# Minibinder design review: PTS EIIA type-4 domain-containing protein

The target is the PTS EIIA type-4 domain-containing protein from Loigolactobacillus rennini.

Target sequence: MIAGDNQSMTCIELLSDGVGSFREKLKKYFRNNDSVLALADVKGGTPYNEVLQYYLQSPGYIRLVSGLNLPMLLEVGTKLDQLEHLQDACELAKTSGKNGVEVAIDESNFKNDIEF

Starting minibinder: QPHLPVVILIMSGHLSENPEVDRAMRRLMRAFLRFFRVKRRGASSEELREARRELREAFRELIRVERRLN

Structure prediction before any mutation:
């Protein structure tokens, strides 16, 4: 397996180990990756603002989208291999996230979305 | 070789206002990340089945948590 495939989709979570640990993981990630779509759960918190600083310093290498939801992850995840340009991945994330702003409260809403 | 886009999820405990829902959502997000990675790698049928099983378990847990809150 070529190393790039192991890092195509990953996550960093802010956990009880604090902002310092999060910041170090983020620094390491952006040192090793330079065509990055970052999908944050919420706009405006410390984790979001830390990523925003990286974007502002290197806007050609990073796109940051907030409002991470399940439709956004599903569309981006299924189509990532077809996307050669970061801006196209960003637009896909924006569009799928907006179209998916409905709360699913019934098991039947998910049956057809998990066809693998 | 071209630098194809990579994706990172930044999860800070705000996938939902409710902490139980947020934890279930984070588990589901991680299960999807594993599934996409396994599928892209061309892993064995066994690995793929295991990834799908975790997806289904995480999905059912989210539904169960949401139903308790409504």
């Amino acid at each position: 397996m070529i190393a790039g495939d192991n890092q195509s989709m990953t996550c960093i979570e802010l956990l009880s180990d604090g902002v310092g640990s999060f910041r170090e993981k983020l620094k390491k990630y952006f040192r090793n990756n330079d065509s990055v779509l970052a999908l944050a759960d919420v706009k405006g918190g410390t984790p979001y603002n830390e990523v925003l600083q990286y974007y502002l310093q290197s806007p050609g290498y990073i796109r940051l989208v907030s409002g991470l939801n399940l439709p956004m992850l599903l569309e981006v995840g299924t189509k990532l291999d077809q996307l050669e340009h970061l801006q196209d991945a960003c637009e896909l994330a924006k569009t799928s996230g907006k179209n998916g702003v409905e709360v699913a409260i019934d098991e039947s809403n998910f049956k057809n979305d998990i066809e693998f | 070789q071209p630098h194809l886009p990579v994706v990172i999820l930044i999860m800070s405990g705000h996938l939902s206002e409710n902490p139980e829902v947020d934890r279930a959502m984070r588990r589901l997000m991680r299960a999807f990340l594993r599934f996409f990675r396994v599928k892209r790698r061309g892993a064995s049928s066994e690995e793929l089945r295991e990834a799908r099983r975790e997806l289904r378990e995480a999905f059912r847990e989210l539904i169960r948590v949401e139903r308790r809150l409504n």

All structures and binding effects described here were predicted by computation, and none was measured.

## The binder's strand and first helix

Round 1 made I10V+M11F in the binder's strand. I10 sat against target F22, A40, P47 and V51, and M11 against target C11 and E13. Taken together, the edits appeared in the prediction to disfavor binding strongly, and the starting sequence remained the working design. V10 kept the same neighbors, while F11 reached target D41 but lost the backbone hydrogen bond to target I12. A smaller filling for a hydrophobic pocket and disturbed strand pairing could each have contributed.

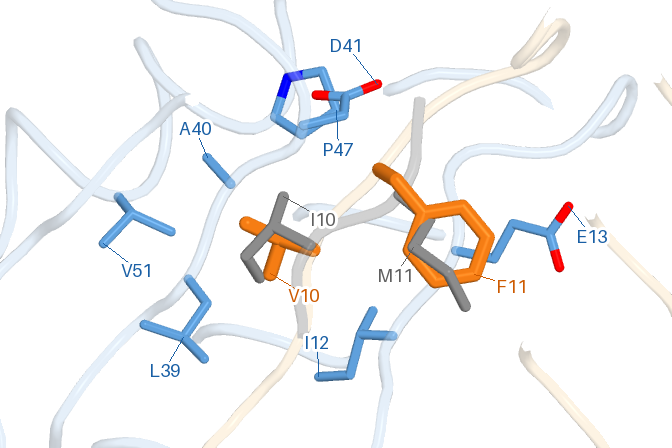
I10V+M11F near target I12, E13, D41, P47 and V51, with old side chains in gray, new ones in orange and target residues in blue. These views use one predicted model apiece and draw its polar contacts as dashes; the text follows the consensus of the predictions, so the two can differ.

Round 2 tried L9V+M29I. From the strand, L9 touched target C11, L39, L68 and L73; from the first helix, M29 touched target L68, N69, L70 and L73. Should the pair be adopted, the model indicated, the target would be held far more weakly, so it was dropped. V9 reached only C11 and L39, and I29 only L73. Shortening both side chains at once probably left their shared hydrophobic patch poorly covered.

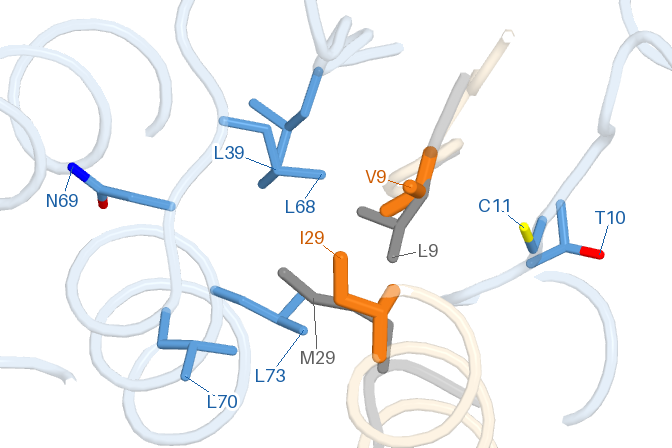
L9V+M29I beside target C11, L39, L68, L70 and L73.

Round 3 combined L9V+R40Y. Besides L9 in its leucine-rich patch, this changed R40 on the first helix, which hydrogen-bonded to target S8 and formed a salt bridge with target D81. After the edits, predicted affinity was much lower, and neither was kept. V9 again fell short of target L68 and L73. Y40 exchanged the salt bridge for a hydrogen bond to the backbone of target G77 and contact with target L80. The two losses may have compounded each other.

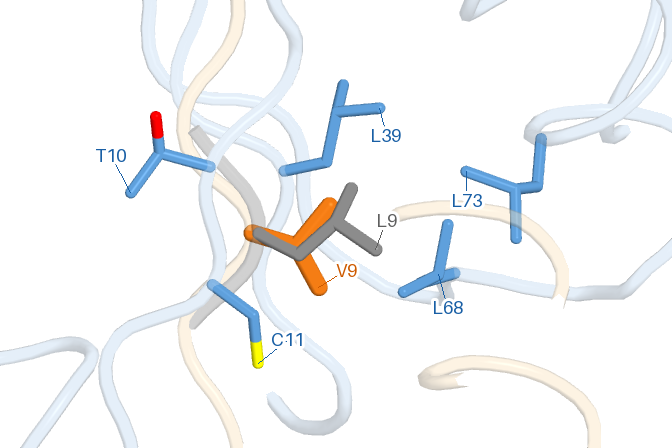
L9V with target T10, C11, L39, L68 and L73.

Round 4 altered the binder by L9Y+R37P+F59L. L9 still occupied its hydrophobic patch, R37 only grazed target N6, and F59 on the second helix had no consistent partner. The modelled grip was loosened greatly, and the edits were discarded. Y9 kept the leucine's neighbors, P37 brushed target D5, and L59 met target F110, which hardly explained the decline. Proline may have strained the first helix, or tyrosine may have crowded the patch.

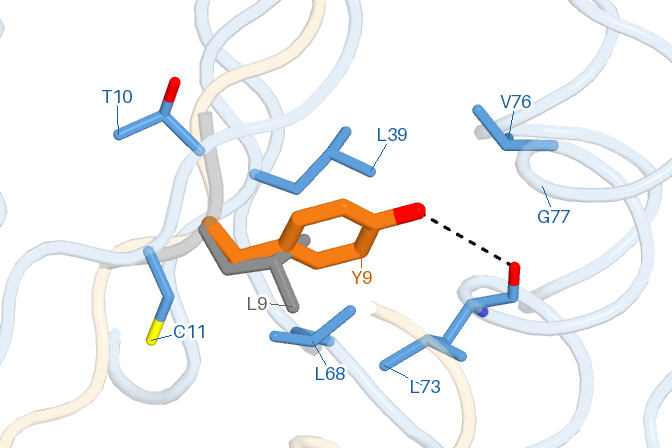
L9Y among target C11, L39, L68, L73 and V76.

## The strand's entry and the target's leucine-rich helix

Round 5 introduced V6K+F32L. V6, at the start of the strand, lay against target S8, N33 and V36, and F32 on the first helix covered target L70, L73 and L74. Upon these edits, the complex was predicted to form more readily, and the variant became the working design. K6 left V36 but preserved the backbone pairing and added a hydrogen bond to N33. L32 kept L73 and L74, and binder L55 gained target F110 and I114. Lysine plausibly suited the polar rim, and the smaller leucine may have let the second helix settle, but their effects could not be separated.

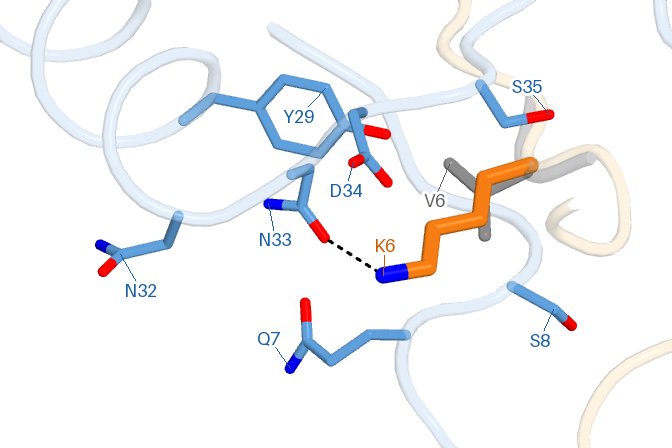
V6K beside target S8, N33, D34 and S35.

Round 6 tested L9M+L32Y, changing two binder leucines that both touched target L73, with L9 also reaching target L39. Taken as a pair, they appeared to disfavor predicted binding and were not retained. M9 lost L39, Y32 traded L73 for target L70, and binder L55 lost its hold on target F110 and I114. The returning aromatic ring may have displaced the second helix.

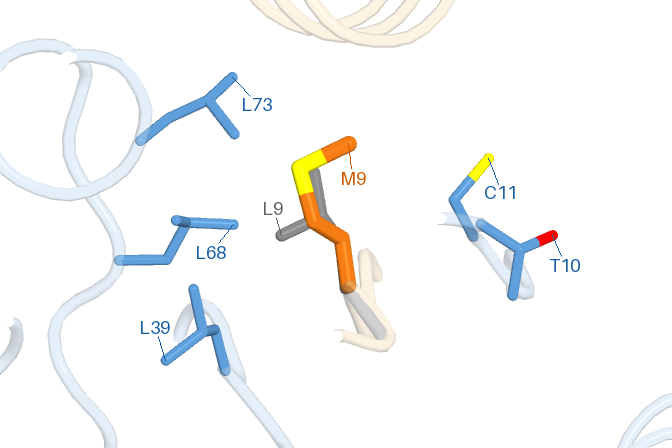
L9M with target C11, L39, L68 and L73.

Round 7 made L4W+L32R. L4, in the N-terminal loop, lay only loosely near target S35, L83 and E84, whereas L32 rested on target L73 and L74. With both adopted, the target was expected to be held far more weakly, and the working design stood. No reliable bound arrangement emerged, so new contacts could not be read. Placing a charge against two leucines was a plausible cause, though the tryptophan could not be excluded.

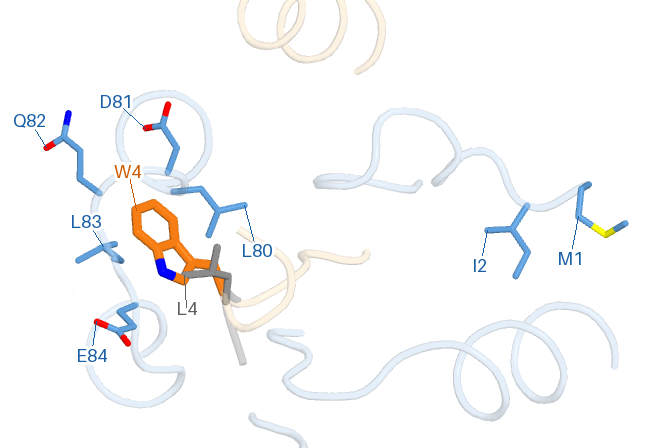
L4W near target L80, D81, L83 and E84.

## The strand's pockets and the helical flank

Round 8 applied L9F+I10E. L9 faced target L39, L68 and L73 on one side of the strand, and I10 faced target F22, A40, P47 and V51 on the other. After the change, computed affinity was far lower, and the pair was set aside. Both replacements kept their neighbors and backbone bonds, and F9 added target M9. Burying a carboxylate in a nonpolar pocket would be costly, however, and the phenyl ring may also have been too bulky.

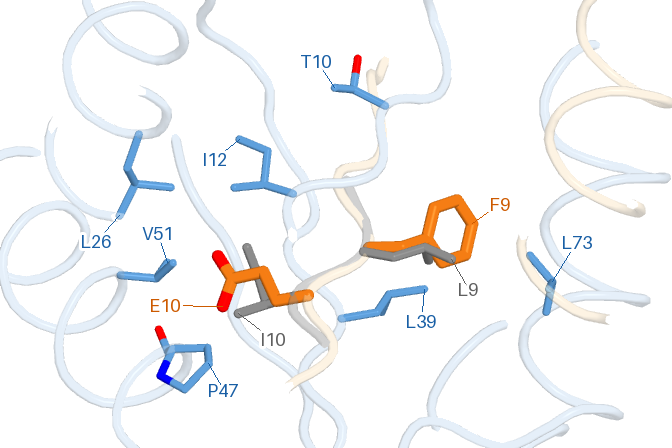
I10E+L9F among target I12, L39, P47, V51 and L73.

Round 9 changed the helices by F36W+F59I. F36 lay over target M9, G77 and T78, and F59 now rested against target I105, D106, E107 and F110. The predicted grip was thereby loosened, and the edits were dropped. The binder shifted on the target: W36 turned toward target S8, L80 and D81 and hydrogen-bonded to the G77 backbone, while I59 moved to target L74 and F116. Either phenylalanine may have been helping to hold the helices in place.

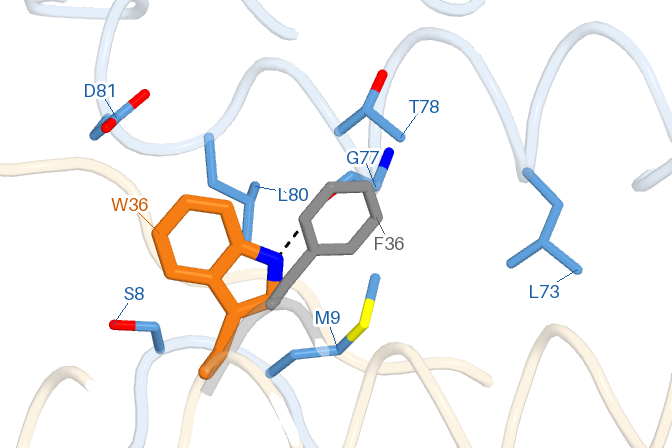
F36W near target S8, M9, G77, L80 and D81.

Round 10 brought in I10H+R56I. I10 filled the pocket at target F22, P47 and V51, and R56 on the second helix touched target F116. Upon these edits, the modelled complex formed much less readily, leaving the working design unchanged. H10 hydrogen-bonded to the backbone of target I12 but lost P47, and I56 met target K111 and I114. The new bond probably did not repay the burial of a polar ring.

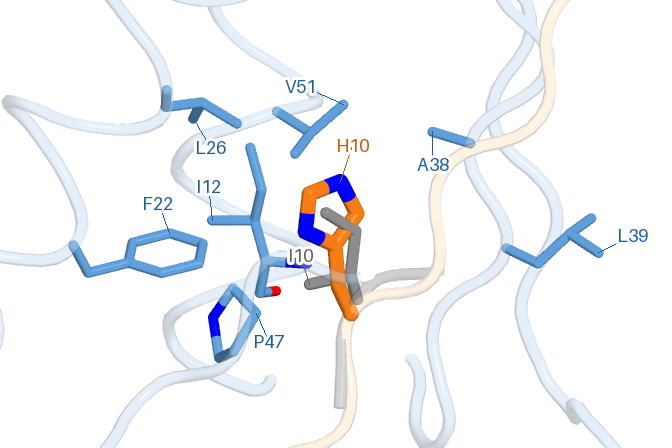
I10H among target I12, F22, P47 and V51.

Round 11 tried L4Y+L9E+R26Y. L4 was barely engaged, L9 touched target C11, L39, L68 and L73, and R26 on the first helix formed a salt bridge with target E13. Taken together, the edits appeared to disfavor binding heavily in the model, and none was kept. Y4 gained target D81, L83 and E84, but E9 lost L39, and Y26 gave up the salt bridge for a hydrogen bond to target D41. A charge among leucines and the missing ion pair were both likely liabilities.

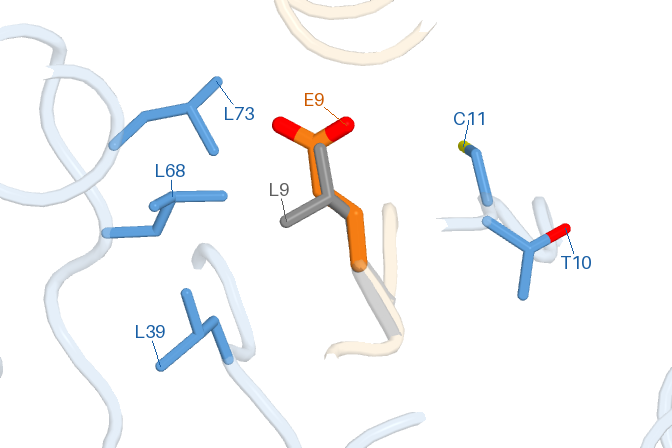
L9E with target C11, L39, L68 and L73.

Round 12 combined L9Y+H14Y+R52M. Along with L9 in its patch, it replaced H14, which touched target V42 and bonded to target D41 through its backbone, and R52, which hydrogen-bonded to the backbone of target E115. Were these adopted, the target would be held far more weakly by prediction, so they were discarded. The model could not place the binder with confidence, leaving the cause unresolved. Y9 had allowed a bound arrangement in round 4, so it may not have acted alone.

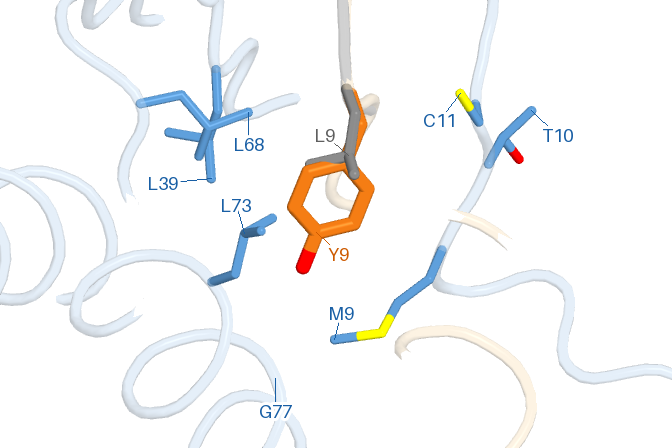
L9Y near target M9, C11, L39, L68 and L73.

## The strand, its adjoining loops and the second helix

Round 13 made the conservative edits I8L+R26K. In the strand, I8 touched target T10, C11, I12, Y29 and A38, while R26 paired with target E13. Afterward, predicted affinity was lower, and the working design stayed. K26 preserved the salt bridge, and L8 gained target F30 but lost C11 and A38. Isoleucine's branching near the backbone may have suited the strand better, although the lysine could have contributed.

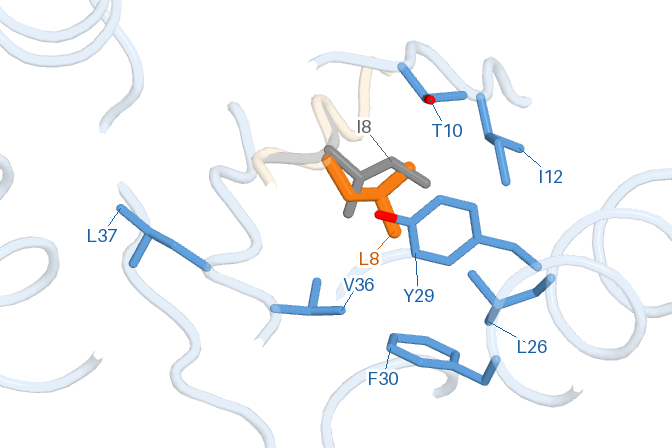
I8L among target T10, I12, Y29 and F30.

Round 14 altered the binder by L15M+R56Q+F59I. L15, in the loop after the strand, touched target D41 and L68; R56 met target F116, and F59 met target I105, D106, E107 and F110. The computed grip was loosened, and the set was dropped. M15 kept its partners, but neither Q56 nor I59 held a lasting contact. Release of the target's C-terminal region by the second helix was the likeliest explanation.

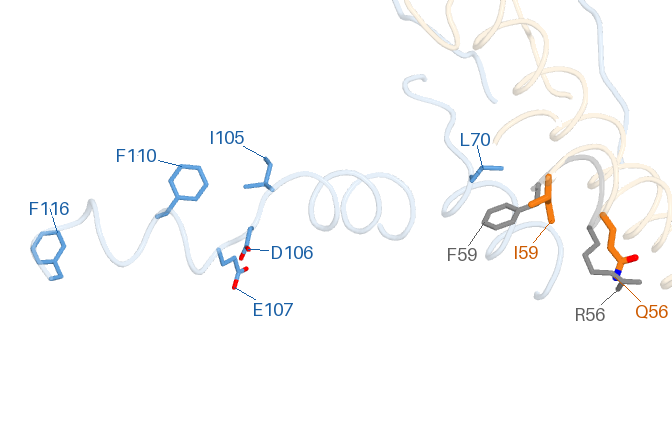
F59I+R56Q near target I105, E107, F110 and F116.

Round 15 tested P5V+L9V. P5, just before the strand, touched target L83, E84, H85 and A89, and L9 touched target C11, L39, L68 and L73. Upon these edits, the complex was predicted to form about as readily, and the working design was retained. V5 reached the nonpolar target residues L80, L86 and A89, while V9 lost only L68. Valine at position 9 was thus tolerable here, unlike in rounds 2 and 3, perhaps because binder M29 and R40 were intact or because V5 compensated.

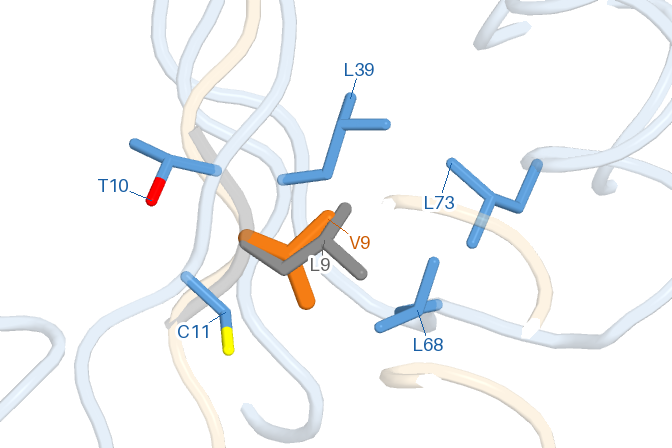
L9V beside target C11, L39, L68 and L73.

Round 16 applied I10L+L15M+R52L. I10 sat against target F22, A40, P47 and V51, L15 touched target D41 and L68, and R52 bonded to the backbone of target E115. Taken as a set, the edits appeared to disfavor modelled binding strongly and were not carried forward. L10 lost F22, M15 made only faint contact, and L52 merely brushed target I114 with no hydrogen bond. The pocket may have been sensitive to shape as well as polarity, though all three sites had weakened.

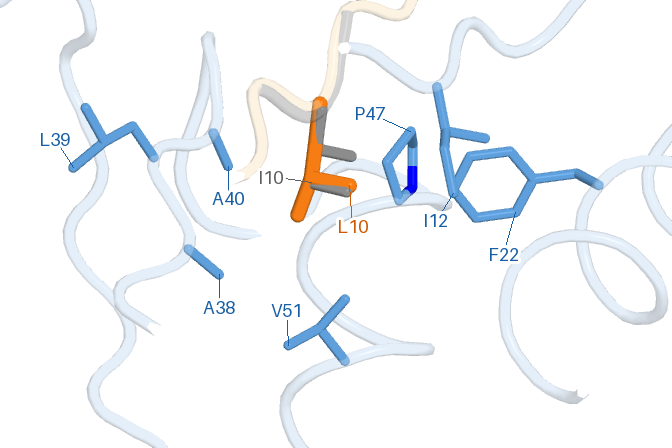
I10L among target F22, A40, P47 and V51.

Round 17 made L32R+F35I+R40L along the first helix. L32 covered target L73 and L74, F35 touched target I114, and R40 formed its salt bridge with target D81. Should these be adopted, the prediction was that the target would be held far more weakly, so the working design stood. As in round 7, no trustworthy complex emerged. Both variants carried R32, which strengthened the suspicion against a charge there without isolating it.

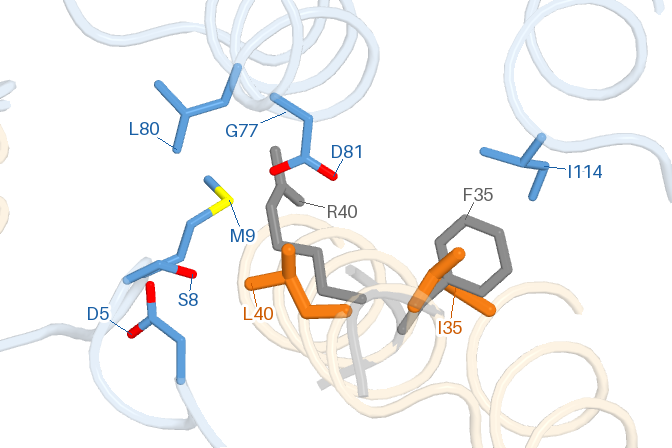
R40L+F35I laid onto the earlier design's pose, near target M9, L80, D81 and I114.

## The N-terminal loop and its surroundings

Round 18 introduced P5I+L9V+L55A. P5 lay against target L83, E84, H85 and A89, L9 against target C11, L39, L68 and L73, and L55 against target F110 and I114. After the edits, predicted affinity was higher, and the variant became the working design. I5 left E84 and added target L80 and L86. V9 gave up L73, which binder L33 picked up, and A55 gave up I114, which binder R52 picked up. Fuller hydrophobic contact at position 5 may have helped while neighbors covered for the smaller residues, but no edit could be credited alone.

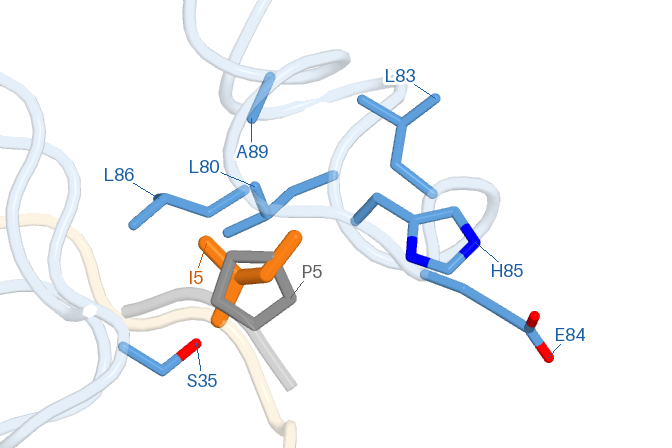
P5I among target L80, L83, H85, L86 and A89.

Round 19 altered the binder by H3P+R40Y. H3 only skimmed target S35 and E84, while R40 bonded to the backbone of target S8, touched target M9 and L80, and paired with target D81. The modelled grip stayed about as it was, and the edits were not adopted. P3 met S8, L80 and D81, and Y40 hydrogen-bonded to the backbones of target G77, T78 and L80. These contacts, more extensive than in round 3, may have offset the lost salt bridge.

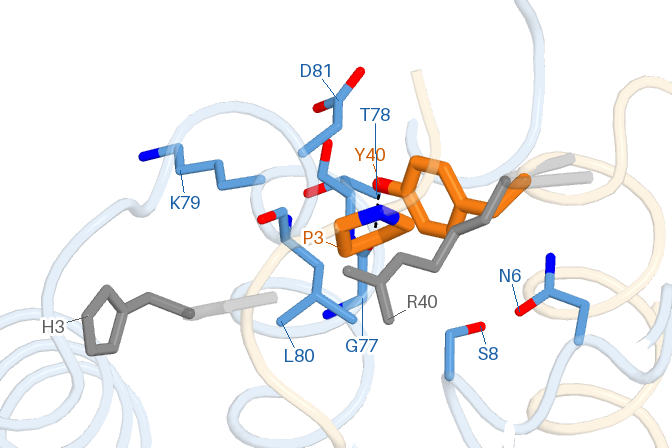
R40Y+H3P near target S8, G77, T78, L80 and D81.

## What the target wants from a binder

The best design came from round 18 and carried P5I+V6K+L9V+F32L+L55A. It was predicted to bind better than the start, with a confidently modelled interface.

Final minibinder: QPHLIKVIVIMSGHLSENPEVDRAMRRLMRALLRFFRVKRRGASSEELREARREAREAFRELIRVERRLN

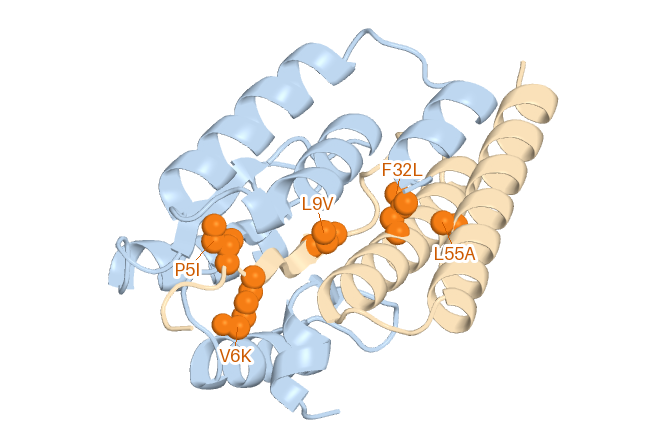
The whole final complex, with the target in pale blue, the binder in pale orange and side chains that differ from the start as orange spheres.

Every round combined edits, so preferences at single positions remained inferences. The predictions favored a strand at binder positions 6 to 11, paired by backbone hydrogen bonds with target S8 to L14 on one side and S35 to D41 on the other, followed by a loop bonded to target D41. They favored isoleucine at binder positions 8 and 10; every variant that replaced I10 fared far worse. Position 9 suited leucine, or valine alongside a branched hydrophobic residue at 5 facing target L80 and L86. Lysine suited the polar rim at 6.

On the first helix, the predictions favored hydrophobic M29, L32, L33 and F36 over target M9 and the L68 to T78 stretch, flanked by arginines at 26 and 30 for target E13 and at 40 for target D81, where tyrosine was tolerated in one setting. On the second helix, they favored keeping R52, R56 and F59 against the target's C-terminal region, with room for alanine at 55. They argued against charges at binder positions 9, 10 and 32, aromatic rings at 9 and 10, proline within the first helix, and shortening positions 9 and 29 together.